Side-chain swaps in an antibody Fv directed at an AraC-like protein

The target was an AraC-like protein from Bacteroidota: MIRAYLLYTGPDGHSHVTAGHIPDGSLTAATSVMFKETPAHSTLDWHNAPFTQYVITLAGVLSFTTHTGETFLVHPGEVLIATDVRGSGHEWRLVNDEPWRRVYVVFSEGDAVPFVADQTSGA

The starting Fv, numbered sequentially along each chain, was: VH: EVQLVQSGAEVKKPGSSVKVSCKASGGSFSNSTFSWVRQAPGQGLEWMGGINLYYGTANYAQKFQGRVTITADESTSTAYMELSSLRSEDTAVYYCARAINGGQGLISWGQGTLVTVSS VL: NFMLTQPHSVSESPGKTVTISCTRSSGSIDLRFVYWYQQRPGSAPTTVIYRDDKRPSGVPDRFSGSIDSSSNSASLTISGLKTEDEADYYCQSLDSSGIILVFGGGTKLTVL

Here is the predicted structure of the unmutated complex.
Amino acid sequence: MIRAYLLYTGPDGHSHVTAGHIPDGSLTAATSVMFKETPAHSTLDWHNAPFTQYVITLAGVLSFTTHTGETFLVHPGEVLIATDVRGSGHEWRLVNDEPWRRVYVVFSEGDAVPFVADQTSGA
Amino acid sequence: EVQLVQSGAEVKKPGSSVKVSCKASGGSFSNSTFSWVRQAPGQGLEWMGGINLYYGTANYAQKFQGRVTITADESTSTAYMELSSLRSEDTAVYYCARAINGGQGLISWGQGTLVTVSS
Amino acid sequence: NFMLTQPHSVSESPGKTVTISCTRSSGSIDLRFVYWYQQRPGSAPTTVIYRDDKRPSGVPDRFSGSIDSSSNSASLTISGLKTEDEADYYCQSLDSSGIILVFGGGTKLTVL
């Protein structure tokens, strides 16, 4: 399964995360693709996702933190579905000695995403 | 610690433009957000705009939209602010300030650049 | 669009404690961090509080920041006031988009 994290703005105005997966064979609409590399040991302070986007990590391990203190790791081969374009947002830091290499796949705000949440006991 | 060194004071005529530079040293230039904040004599701090080098985007306060351009040159670790169509009301000290790692608040401040607009 | 409202001036004696308020007119104060800047006469601002309640290196521990969600406000508290604390103090936060920086009007602190 393709492991994924849905990062969204809840009714409290804060970012929250749900762990889950993208089902095999999922087809979804997108508008643009961007390839990016950021040097090892980089961080980015609190911000919002600039667009609703899939963030496909190819290298590097990222720690994400929300304003409410939730934290999660994203590893190579995992997908972050970032939809917290408003609200208090999130921060991230690289936690291993590799650059973060990833692909952004932008989709239109409000589009359904092919995401199946884990059960409440986590995955 | 990042240090920000700005270009020197300028005296300008109404209707002209000014370009103020802000050279960063002692830290990472990329993944930063640089803001430009001005202070007219006897007045408070006023945000003009900023550039987020992580996304490569510049954003401006509505008051300055169309007159201000904020850019950066990574090869020289220098941010720039250009204000056009100068008026006497633009007489102020112009500060550059850096948010750590693309963040939301200002941690390091430049020394300020006095721009005087007089006819 | 919103405002951050600060008292125009405050004064207090050396050794005492002063609190400077910063009230947000719309949107929740909890959703965007508050920053505090000190500006002594003739000098550039310096940051004394970041992310609500954190002090940069070199800022004395008598400076503290806090958030009061019920009044939609932030506060800067300076205990053990010294004459060197006489300055203008500005709060700053972000608008709902997270892009636009907004400063409070500033507070002149006089240490008598």

All structures and binding outcomes described here were computed rather than measured.

The heavy-chain swap Y54W, in CDR-H2, was predicted to be severely detrimental to binding. The tyrosine had rested against target L44 and W92 while its backbone hydrogen-bonded to target K36. With tryptophan there, the Fv could not be placed reliably on the target, perhaps because the larger ring did not fit. The starting design remained the baseline.

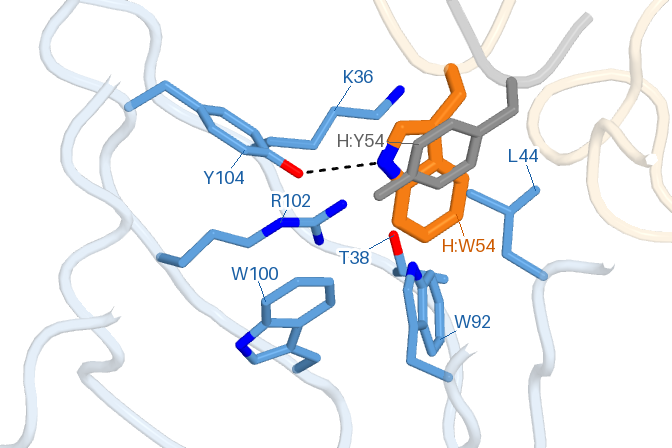
Heavy-chain Y54W near target K36, L44 and W92, with the old side chain in gray, the new one in orange and target residues in blue. Dashes in these pictures mark polar contacts in a single prediction; some don't hold up in repeat predictions, and the text doesn't count them.

For the heavy-chain N101Y variant, in CDR-H3, the predicted strength of binding shrank sharply. The asparagine had touched and hydrogen-bonded to target T43, and its backbone had paired with that of target D45. No dependable complex emerged, suggesting that a bulky ring was incompatible with this close approach of the main chains.

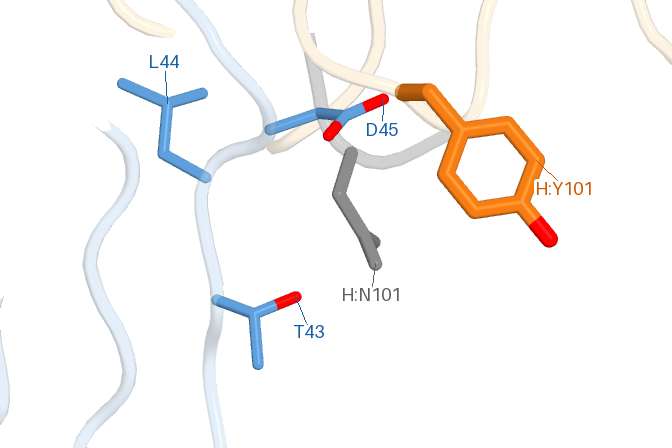
Heavy-chain N101Y superimposed on the baseline pose, beside target T43, L44 and D45.

Under light-chain R32N, in CDR-L1, modelled binding was far worse. The arginine had formed hydrogen bonds to target N48 and the backbone of target G87. Asparagine can also donate hydrogen bonds, but it may have been too short to reach these partners, and the variant's position on the target became uncertain.

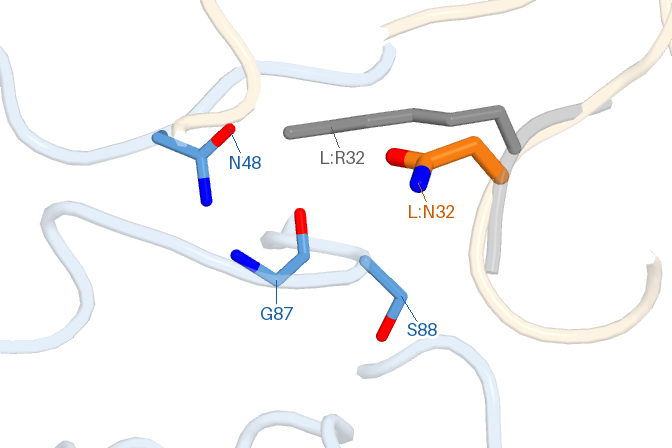
Light-chain R32N with target N48, G87 and S88.

If tested, light-chain Y35K would be expected to fall far behind the baseline. This CDR-L1 tyrosine had only grazed target D45, and although lysine might have paired with that aspartate, no credible binding mode resulted. So faint an original contact did not explain the loss.

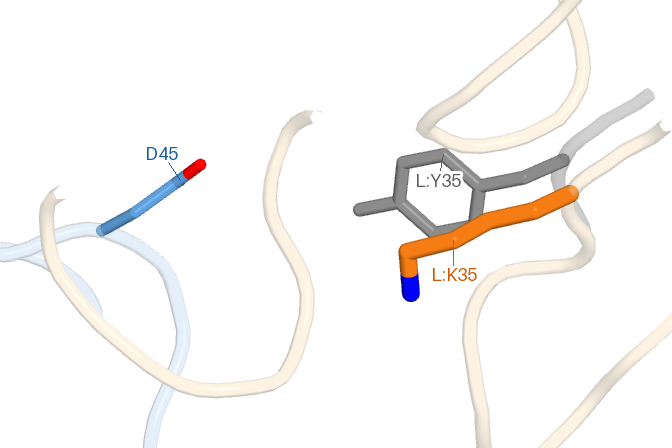
Light-chain Y35K beside target D45.

Heavy-chain G103W rendered the Fv much less sticky toward the target in the prediction. The CDR-H3 glycine had brushed target D45 and W46, whereas the variant had no well-defined placement. Glycine permits tight turns and close approaches, either of which tryptophan could have obstructed.

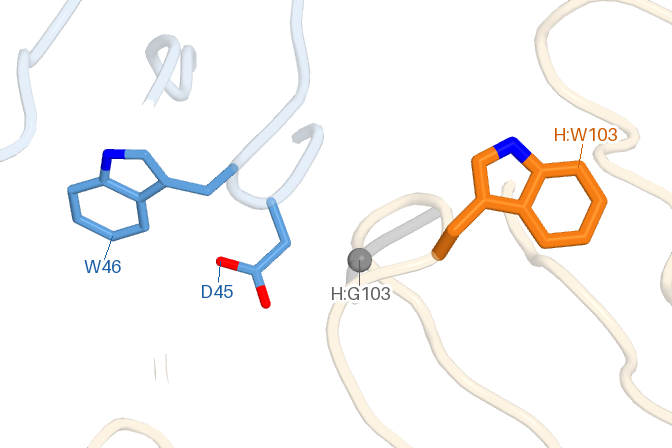
Heavy-chain G103W overlaid on the baseline pose, with target D45 and W46.

The neighbouring heavy-chain swap G102I was computed to be strongly detrimental. The glycine had made marginal contact with target L44, a plausible hydrophobic partner for isoleucine, yet no reliable complex was obtained. Adding a sizeable side chain may have restricted the conformations open to CDR-H3.

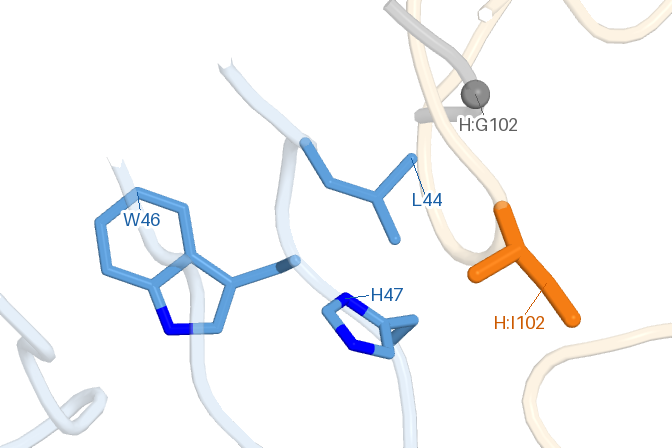
Heavy-chain G102I superimposed on the baseline pose, near target L44, W46 and H47.

For the variant combining heavy-chain G102R with light-chain R32K, predicted binding strength fell steeply. Before the swaps, the glycine had skimmed target L44 and the arginine had hydrogen-bonded to target N48 and G87; afterwards, the arrangement was too uncertain to assign contacts. Neither swap could be blamed alone, and the starting design was kept.

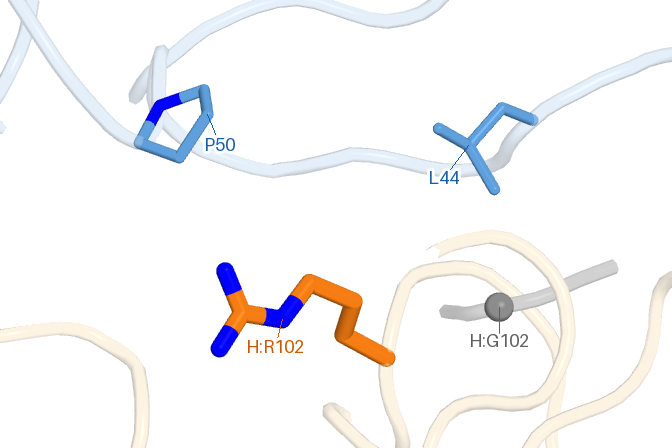
Heavy-chain G102R laid over the baseline pose, with target L44 and P50.

Under light-chain L31I, in CDR-L1, predicted binding was better. Leucine had lain against target G13 and H14, while isoleucine met G13, G87 and S88. Moving the branch closer to the backbone preserved size and hydrophobicity, and apparently suited the target loop bearing G87 and S88. The gain came despite the loss of a salt bridge between light-chain R51 and target E91, and this variant became the baseline.

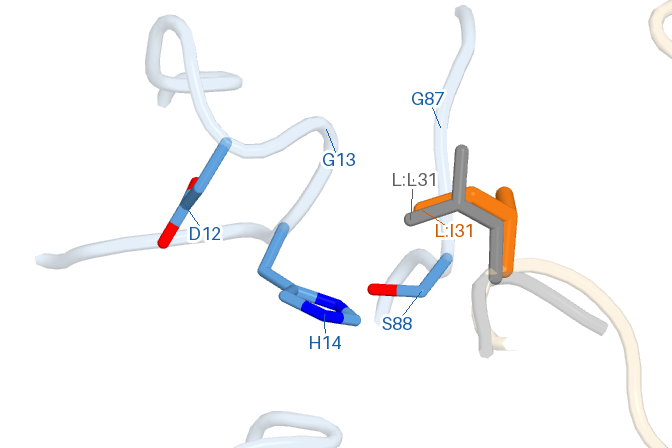
Light-chain L31I among target G13, H14, G87 and S88.

In a test, heavy-chain Y54W together with light-chain F33V would be expected to trail the new baseline by a wide margin. The tyrosine had touched target L44 and bonded through its backbone to target K36, while the CDR-L1 phenylalanine had sat against target W46 and H67. The variant lacked a convincing bound arrangement. Valine might have covered those two rings poorly, but Y54W had already been damaging by itself, so the effect of F33V remained unresolved.

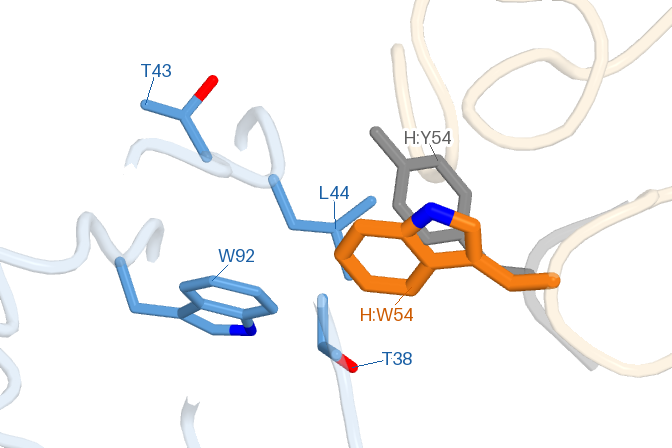
Heavy-chain Y54W overlaid on the baseline pose, with target T38, T43, L44 and W92.

Light-chain R51N made the modelled Fv far less sticky toward the target. The CDR-L2 arginine had formed a salt bridge with target D45 and leaned on target W46. The variant could not be positioned with any certainty, probably because the short, neutral asparagine offered neither the charge nor the reach for these interactions.

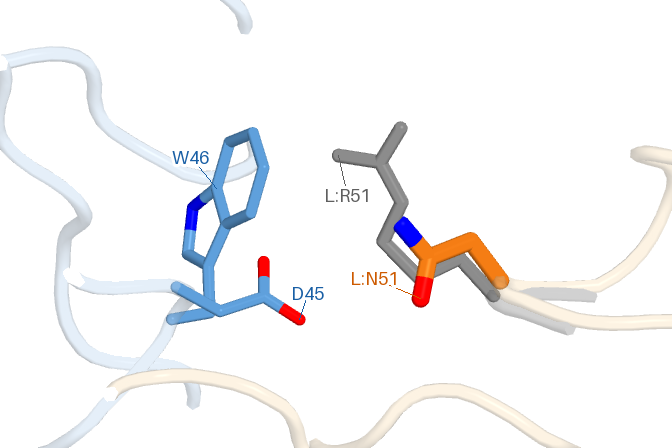
Light-chain R51N superimposed on the baseline pose, beside target D45 and W46.

For predicted binding, heavy-chain Q104L in CDR-H3 was highly detrimental. In the baseline the glutamine had only lightly met target W46 and S88, yet leucine left the complex ill-defined. The amide had hydrogen-bonded to the backbone of target W46 in the starting design, so polarity may have mattered here, although the baseline contacts did not account for so large a loss.

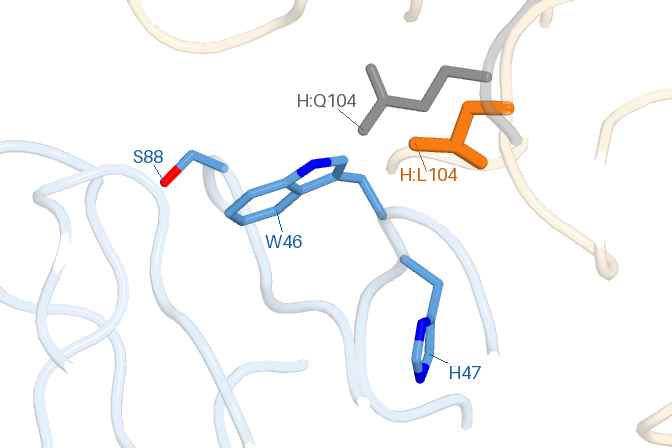
Heavy-chain Q104L near target W46, H47 and S88.

When heavy-chain N101Y was introduced into the baseline carrying light-chain I31, computed binding strength again shrank greatly. The asparagine had kept its hydrogen bond to target T43 and its main-chain pairing with target D45, and tyrosine once more gave no trustworthy placement. The same result in two backgrounds strengthened the inference that this site could not accommodate the ring.

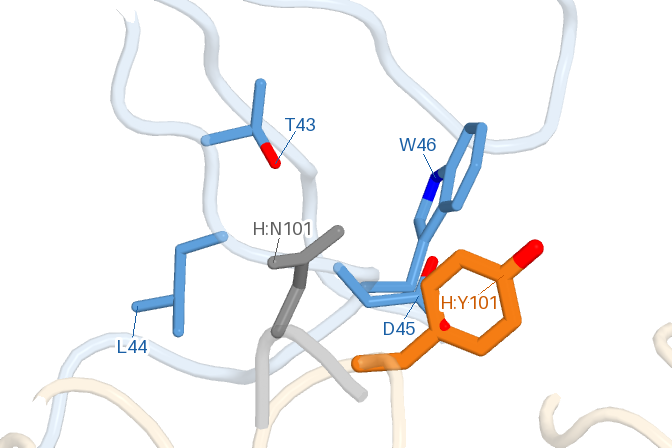
Heavy-chain N101Y laid over the baseline pose, with target T43, L44, D45 and W46.

Under heavy-chain I100Y, in CDR-H3, binding was predicted to be better. The isoleucine had scarcely reached target D45, and the tyrosine made no consistent contact with the target, so direct interactions did not explain the gain. The ring may instead have supported the shape of the loop. This swap joined light-chain L31I in the baseline.

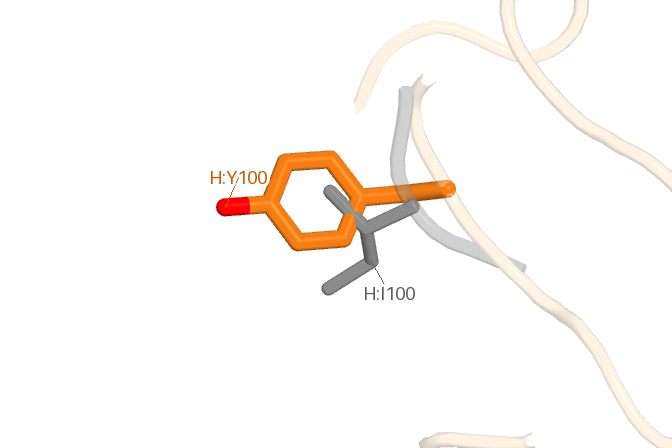
Heavy-chain I100Y, with no target residue close enough to be drawn.

If tested, heavy-chain N31T would be expected to come out behind the baseline. The CDR-H1 asparagine had grazed target S42, whereas the shorter threonine had no lasting contact with the target. Elsewhere, heavy-chain N101 and Q104 gained packing against target L44 and W46, respectively, so the contacts gave no clear reason for the decline. The swap was not retained.

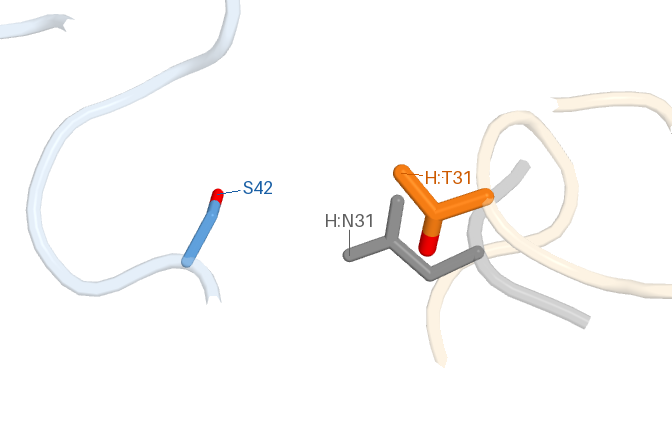
Heavy-chain N31T beside target S42.

Heavy-chain Y54V combined with light-chain R32K rendered the Fv much stickier toward the target in the prediction. In the baseline, the tyrosine had lain against target L44 and W92 and hydrogen-bonded to target R102. Valine kept only L44 of these, but restored the hydrogen bond from its own backbone to target K36. Lysine preserved both of the arginine's hydrogen bonds, to target N48 and the backbone of target G87. Heavy-chain N101 also rearranged, exchanging its earlier hydrogen bonds for ones from its side chain to the backbones of target T43 and D45, and settling against target L44.

A compact residue at heavy-chain position 54 may have let the heavy chain seat more favourably, which would fit the loss seen with tryptophan. Neither swap was examined alone, however, so the gain belonged to the pair. The result also hinted that heavy-chain G102R had been the harmful partner when light-chain R32K first appeared. Both Y54V and R32K were carried into the baseline.

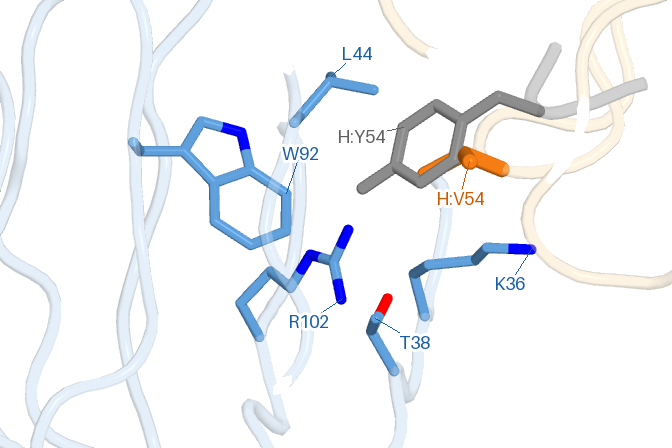
Heavy-chain Y54V among target K36, L44, W92 and R102.

The pairing of heavy-chain N101Q with light-chain S96D, in CDR-L3, was computed to be detrimental. Glutamine stayed against target L44, but replaced the asparagine's side-chain bonds to the target backbone with a bond to the T43 side chain and a main-chain pairing with D45. Aspartate kept the serine's contact with target R86 and its main-chain bond to target G87, and added another bond to that glycine's backbone, while light-chain I31 lost contact with target H14. The longer amide or the new charge could have been responsible, but their effects could not be separated, and neither swap was kept.

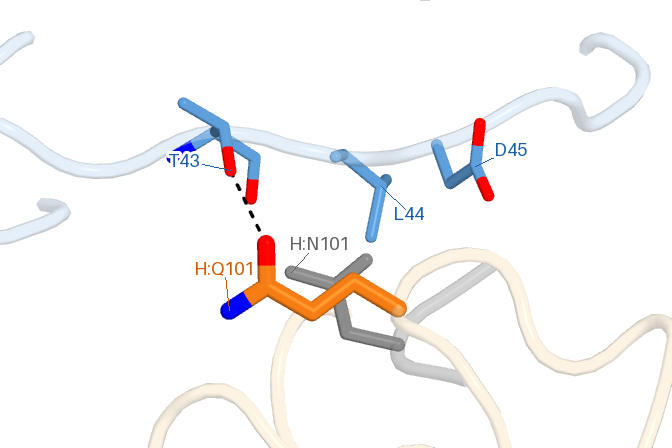
Heavy-chain N101Q with target T43, L44 and D45.

The best design overall therefore carried heavy-chain Y54V and I100Y with light-chain L31I and R32K. Its interface was modelled with confidence, and it was predicted to bind far better than the starting Fv.

Its sequence was: VH: EVQLVQSGAEVKKPGSSVKVSCKASGGSFSNSTFSWVRQAPGQGLEWMGGINLVYGTANYAQKFQGRVTITADESTSTAYMELSSLRSEDTAVYYCARAYNGGQGLISWGQGTLVTVSS VL: NFMLTQPHSVSESPGKTVTISCTRSSGSIDIKFVYWYQQRPGSAPTTVIYRDDKRPSGVPDRFSGSIDSSSNSASLTISGLKTEDEADYYCQSLDSSGIILVFGGGTKLTVL

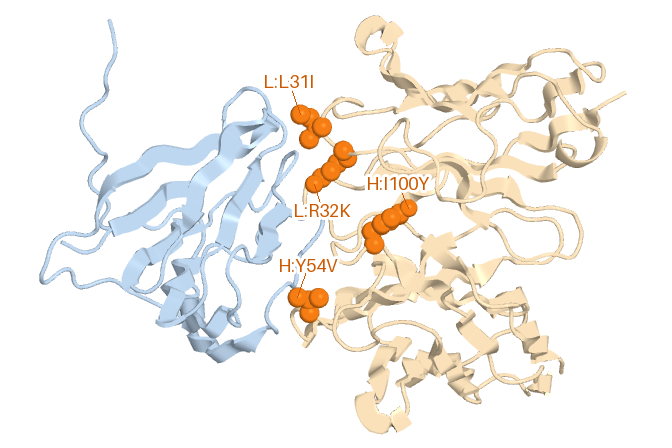
The final complex, with the target in pale blue, the Fv in pale orange and the side chains that differ from the start as orange spheres.

Taken together, the predictions favoured a binder that engaged the target loop from T43 to N48 along with the loop around G87. On the heavy chain, they favoured a short amide at position 101 to bond with the target backbone and, alongside light-chain K32, a compact hydrophobic residue at 54 against target L44. Glutamine was preferred to leucine at heavy-chain 104, beside target W46, and tyrosine at heavy-chain 100 appeared to help indirectly. Heavy-chain Y55, which was never varied, met target L44 and H47.

On the light chain, the predictions favoured isoleucine at 31, a long, positively charged hydrogen-bond donor at 32 for target N48 and G87, and arginine at 51 opposite target D45. Light-chain F33 covered target W46 and H67, and light-chain S96 met target R86 and G87, though neither was varied alone. The predictions disfavoured tryptophan at heavy-chain 54, tyrosine at heavy-chain 101, bulky replacements for heavy-chain G102 and G103, and short, neutral residues at light-chain 32 and 51, as well as, for less evident reasons, light-chain Y35K and heavy-chain N31T.